An aspartate in a helix stood out at the binding site of the target, an archaeal RNase H type-1 domain-containing protein. The CDR2 loop of the starting nanobody gathered around it, offering hydrogen bonds from both backbone and side chain.

Target sequence: MEHTLFFNGNQKRISWLIQSNDSTEEQERDHTYKYLGKVTNEQSKYIALHVGIFWSIGRFIIKNEDTVNVMLDSKSMYKHLTEDIENSDEFIEKRTWYLKKLITQRKLNIKYHLIEPKDDLATKLL

Starting nanobody: QWQLVESGGGLVQAGGSLRLSCTASGRDFDGPYIGWYRQTAGNEREWVAFILGSGFTNYADSVKGRFTISRDNAKNTVYLQMNSLKPEDTAVYYCARLPASERTGRWFQYWGQGTPVTVSS

With residues numbered sequentially along each chain, not by an antibody scheme, that aspartate was D119. Binder G53 and S54 hydrogen-bonded to it, while binder F50, L52 and F56 covered a largely nonpolar patch formed by target T4, F6, M71, H113 and I115. CDR1 lay against target Q19 and L121, CDR3 reached target L17, T24, E26 and K124, and the framework met the target loop at N21 and D22.

All structures here were modeled, and the binding outcomes were predicted from them, not measured. Each candidate was made from the running best and compared with it.

## Candidate 1: D28T and F108Y

The swaps D28T in CDR1 and F108Y in CDR3 gave a predicted gain. Neither aspartate nor threonine at position 28 held a lasting contact with the target. Binder F108 had only grazed target D22, and the tyrosine had no steady partner, so the contacts did not explain the improvement. Both swaps were carried forward in the new running best.

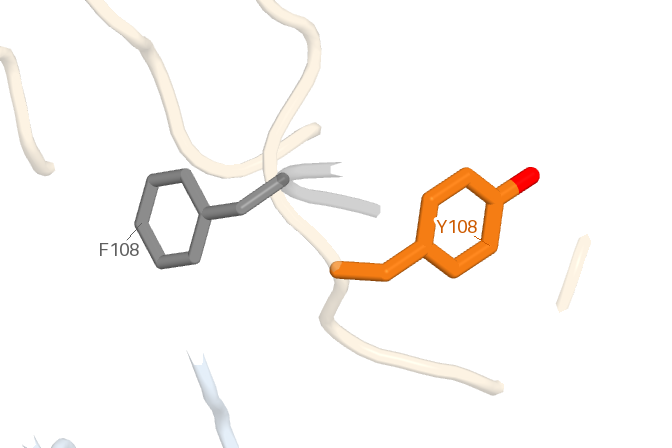
F108Y with the old binder laid onto the new pose, the old side chain gray and the new one orange, and no target residue near enough to appear in blue. These views use one predicted model apiece and draw its polar contacts as dashes; the text goes by what most predictions agree on, which may be fewer bonds.

## Candidate 2: Y33L and W107V

With Y33L in CDR1 and W107V in CDR3, predicted affinity was far lower. Leucine kept the tyrosine's packing against target Q19 and L121 and added F6, but had no hydroxyl to hydrogen-bond to Q19. Valine gave up the tryptophan's contacts with target L17 and K124, lying against T24 and E26 and pairing its backbone with that of T24. New hydrogen bonds from binder S101 and G105 to target E26 apparently could not compensate, and both swaps were dropped.

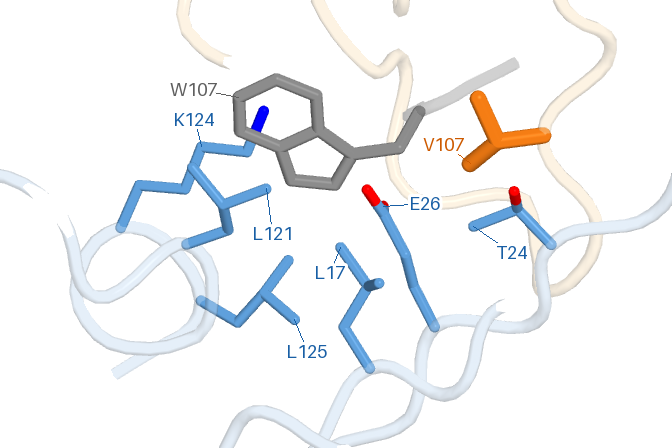
W107V among target L17, T24, E26, L121, K124 and L125.

## Candidate 3: L52F and N58F

Placing L52F and N58F in CDR2 made the candidate far inferior by the score. Binder L52 had fitted against target F6 and D119, and binder N58 had hydrogen-bonded to target N69. The variant could not be placed reliably, leaving its contacts unknown. Crowding at position 52 and the loss of a polar group at 58 were both plausible causes, and neither swap was kept.

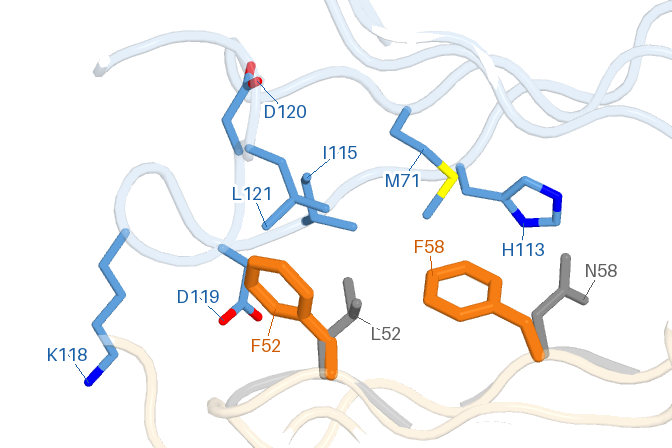
L52F and N58F laid onto the earlier pose, near target M71, H113, I115, D119 and L121.

## Candidate 4: F50S and R106H

F50S in CDR2 and R106H in CDR3 brought a large predicted loss and were discarded. Binder F50 had covered target T4 and M71, whereas binder R106 only brushed target E26. Serine is too small and polar to replace a phenyl ring on such a surface, which made F50S the likelier cause, though no dependable complex emerged to support that reading.

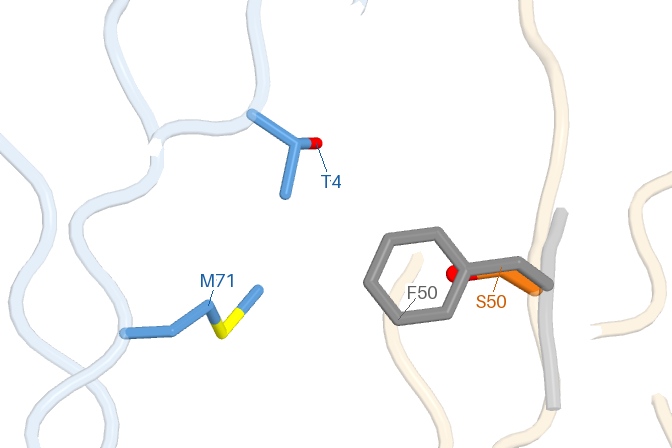
F50S beside target T4 and M71.

## Candidate 5: N58K and W107T

Predicted binding was greatly reduced by N58K and W107T. Lysine traded the hydrogen bond to target N69 for simple packing and formed a salt bridge with target E2, while binder D61 lost its links to target E2 and K111. Threonine touched target E26 but lacked the tryptophan's reach to L17 and K124. The new salt bridge, and a backbone hydrogen bond from binder G53 to target D119, seemed too little to offset these losses. The running best stood.

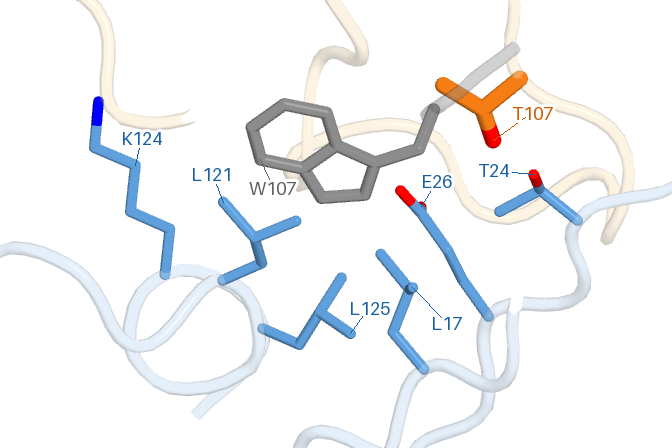
W107T with target L17, T24, E26, L121, K124 and L125.

## Candidate 6: E102A and Q109Y

The CDR3 swaps E102A and Q109Y left the nanobody less likely to bind, by the model. Position 102 stayed marginal, exchanging a faint touch on target K124 for equally faint ones on E26 and L125. Where glutamine had skimmed the surface, tyrosine hydrogen-bonded to target Q19 and T24 and rested on D22 and S23. Binder L98 also gained packing against target L121. These richer contacts did not account for the loss, and the pair was set aside.

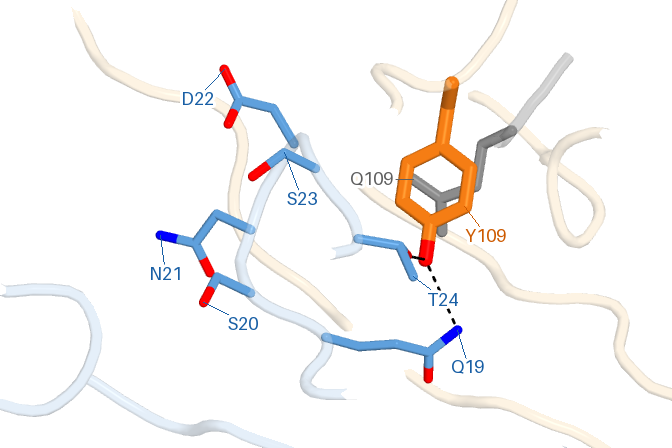
Q109Y alongside the target stretch from Q19 to T24.

## Candidate 7: L52F and N58M

Pairing L52F with N58M gave far lower predicted affinity, and neither was retained. No trustworthy pose was found. Methionine is more flexible than the phenylalanine tried earlier at position 58, but it likewise lacks the amide that bonded to target N69. Because both candidates also put a bulky ring where leucine had met target F6 and D119, the two positions could not be judged separately.

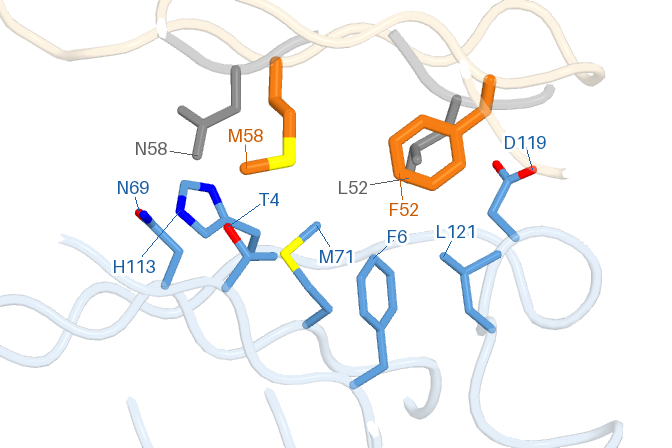
L52F and N58M near target T4, F6, N69, M71 and D119.

## Candidate 8: P32V and N58S

A large predicted loss followed P32V in CDR1 and N58S in CDR2. Binder P32 had rested on target L121, and its ring may also have stiffened the loop. Serine can form hydrogen bonds but was perhaps too short to reach target N69 as asparagine had. The variant's placement was too uncertain to check either idea, and the running best was kept.

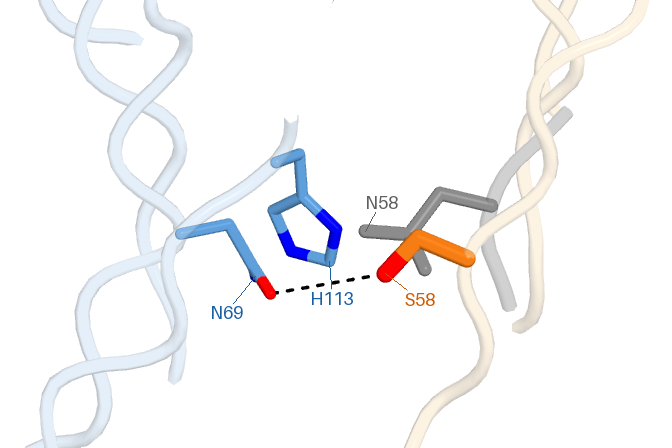
N58S beside target N69 and H113.

## Candidate 9: P32I and W107L

The candidate carrying P32I and W107L was far inferior by the score and went no further. Isoleucine lost the proline's contact with target L121 and found no replacement. Leucine behaved like the earlier valine, lying on target T24 and E26 with a backbone hydrogen bond to T24, away from L17 and K124. This suggested that hydrophobic character could not stand in for shape at one or both positions.

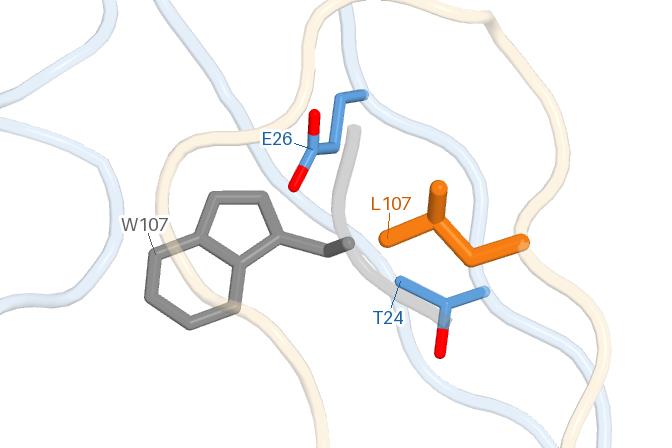
W107L near target T24 and E26, with the old binder laid onto the new pose.

## Candidate 10: Y33H and S54R

Y33H in CDR1 and S54R in CDR2 sharply reduced predicted binding. The model settled on no reliable arrangement, so only the old contacts offered clues. Histidine may have fallen short of target Q19, the tyrosine's hydrogen-bond partner. Arginine complements the charge of target D119 but may have been too large for the close approach that serine made. Both swaps were rejected.

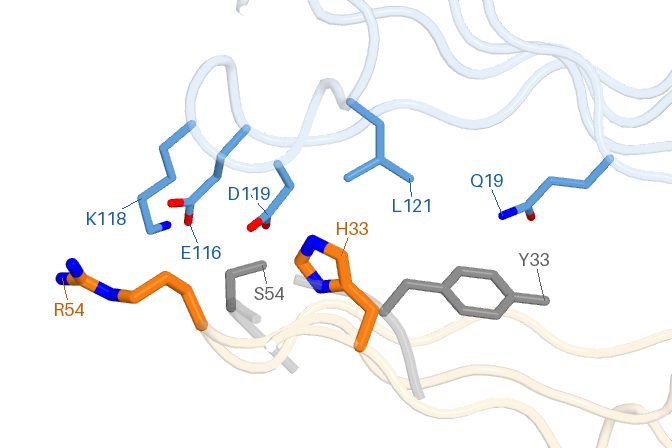
Y33H and S54R with target Q19, E116, K118, D119 and L121.

## Candidate 11: P32D and L52Q

After P32D and L52Q, the nanobody was much less likely to bind, by the model. Both swaps put polar groups where nonpolar side chains had met target L121 and F6. Burying such groups without partners is costly, although the lack of a credible pose left this an inference. Neither was carried forward.

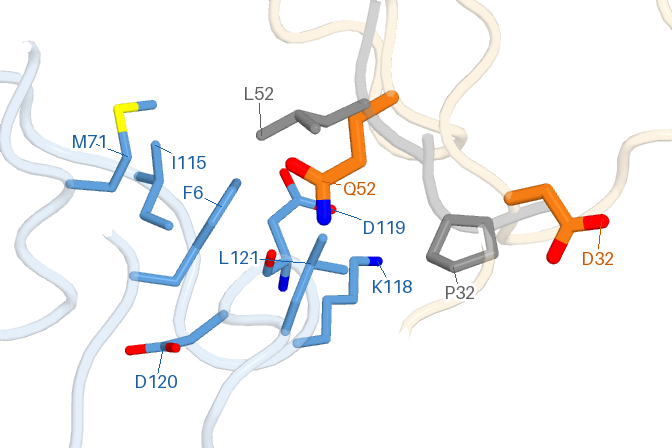
P32D and L52Q laid onto the earlier pose, near target F6, M71, D119 and L121.

## Candidate 12: E102R and R106D

Reversing two CDR3 charges with E102R and R106D left predicted binding essentially unchanged. Position 102 shifted from grazing target K124 to grazing E26, position 106 lost its light touch on E26, and binder Y37 gained contact with target D22. The swapped side chains probably sat mostly in solvent, though opposing effects could have canceled. The running best was not replaced.

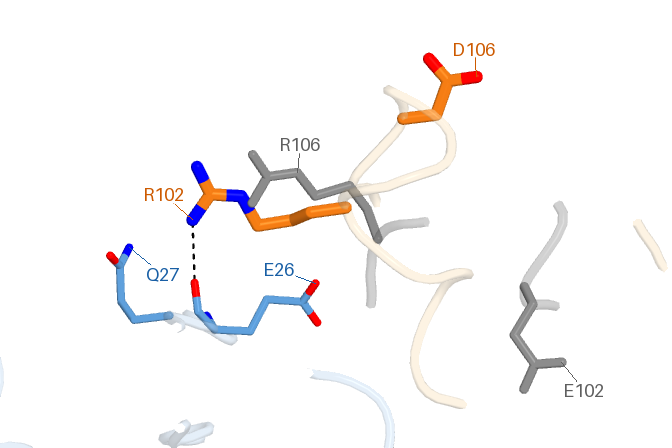
E102R and R106D near target E26 and Q27, with the old binder laid onto the new pose.

## Candidate 13: A100Y and E102A

With A100Y and E102A in CDR3, predicted affinity was higher. In the running best, A100 had no steady partner, whereas tyrosine lay against target K124 and hydrogen-bonded to its backbone. Alanine at 102 gave up a faint contact with the same lysine. Binder W107 gained a hydrogen bond to the backbone of target L121, and the backbone of binder G53 bonded to target D119.

A tyrosine ring suits the long hydrocarbon stem of lysine, so A100Y offered a plausible explanation, but neither swap was tested alone. Both entered the new running best.

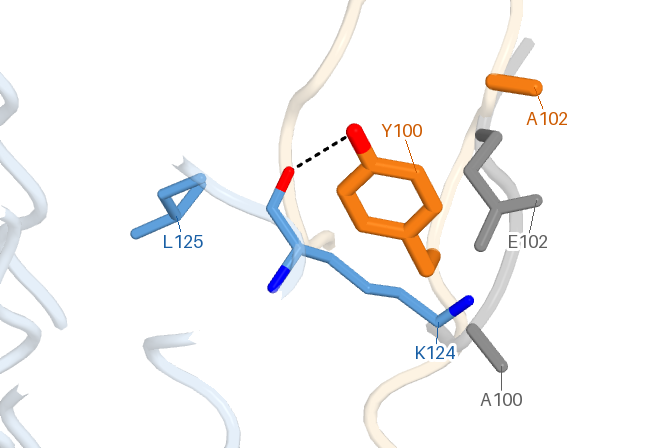
A100Y and E102A beside target K124 and L125.

## Candidate 14: Y100E and W107N

Y100E and W107N produced a large predicted loss and were dropped. Despite its charge, glutamate made only a backbone hydrogen bond to target K124, without the tyrosine's packing. Binder W107 had by now spanned target L17, L121, K124 and L125, while asparagine engaged only T24. Smaller contacts shifted both ways elsewhere, but the loss of aromatic cover over the target helix seemed the likeliest cause.

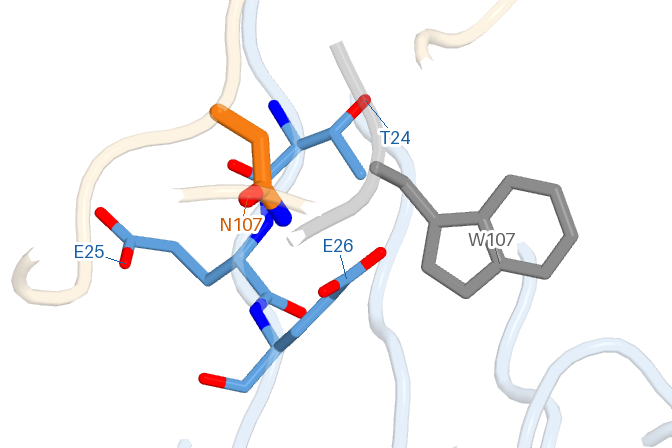
W107N near target T24, E25 and E26, with the old binder laid onto the new pose.

## Candidate 15: L52K and F56T

The CDR2 swaps L52K and F56T were together far inferior by the score, and the running best stayed. No convincing complex was obtained. Lysine might have paired with target D119, but it also brought charge to where leucine had met target F6. Threonine was probably too small to replace the phenylalanine across target M71, H113 and I115.

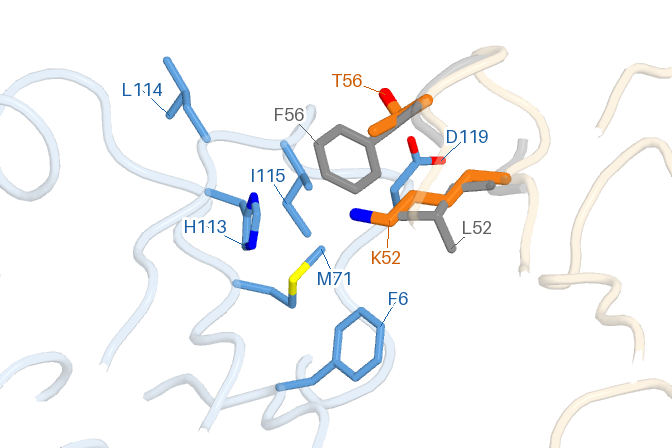
L52K and F56T laid onto the earlier pose, near target F6, M71, H113, I115 and D119.

## Candidate 16: S54H and G105W

With S54H in CDR2 and G105W in CDR3, predicted binding was strongly reduced. Binder S54 had nestled against target E116 while bonding to D119, and binder G105 had lightly touched target E26 and L125. Added bulk at either site, or the loss of glycine's backbone freedom, could have disturbed the fit, but the new pose was too uncertain to tell. Neither swap was kept.

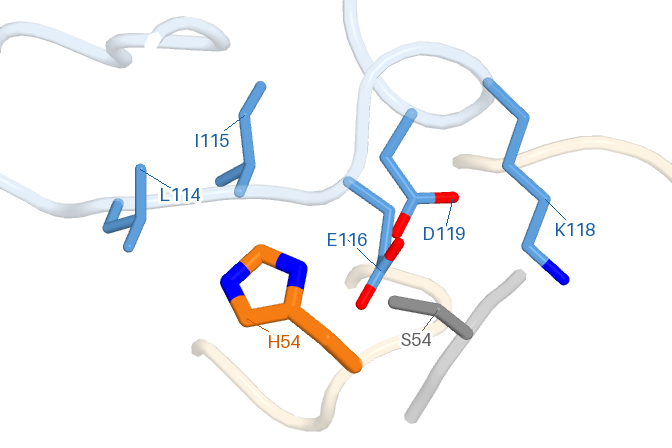
S54H with target L114, I115, E116, K118 and D119.

## The final design and the target's preferences

Candidate 13 was the overall best. It carried D28T, A100Y, E102A and F108Y, and its predicted affinity was far higher than that of the start.

Final nanobody: QWQLVESGGGLVQAGGSLRLSCTASGRTFDGPYIGWYRQTAGNEREWVAFILGSGFTNYADSVKGRFTISRDNAKNTVYLQMNSLKPEDTAVYYCARLPYSARTGRWYQYWGQGTPVTVSS

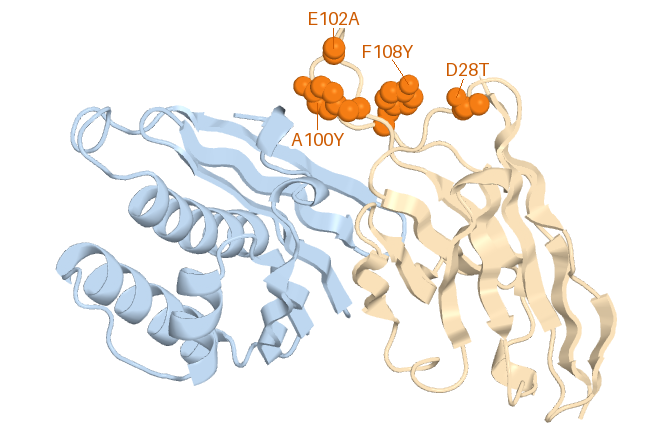
The whole final complex, with the target pale blue, the binder pale orange and the side chains that differ from the start as orange spheres.

Because swaps came in pairs, the preferences of single positions remained inferences. In CDR2, the predictions favored a compact turn of G53 and S54 bonded to target D119, leucine at 52 against target F6, phenylalanines at 50 and 56 around target M71, and an asparagine at 58 for target N69. In CDR1, they favored proline at 32 against target L121 and a tyrosine at 33 reaching target Q19. In CDR3, they favored large aromatics that could both pack and hydrogen-bond to the target backbone: tyrosine at 100 on target K124, and tryptophan at 107 across target L17, L121, K124 and L125. Framework Y37, R45, W47 and W111 met the target loop at N21 and D22 but were never varied.

The changes to avoid, by the model, were shrinking the interface aromatics, adding bulk near target D119, and placing polar groups on the nonpolar patch. Peripheral binder positions such as 28, 102 and 108 accepted change, and an extra hydrogen bond or salt bridge was no guarantee of a predicted gain.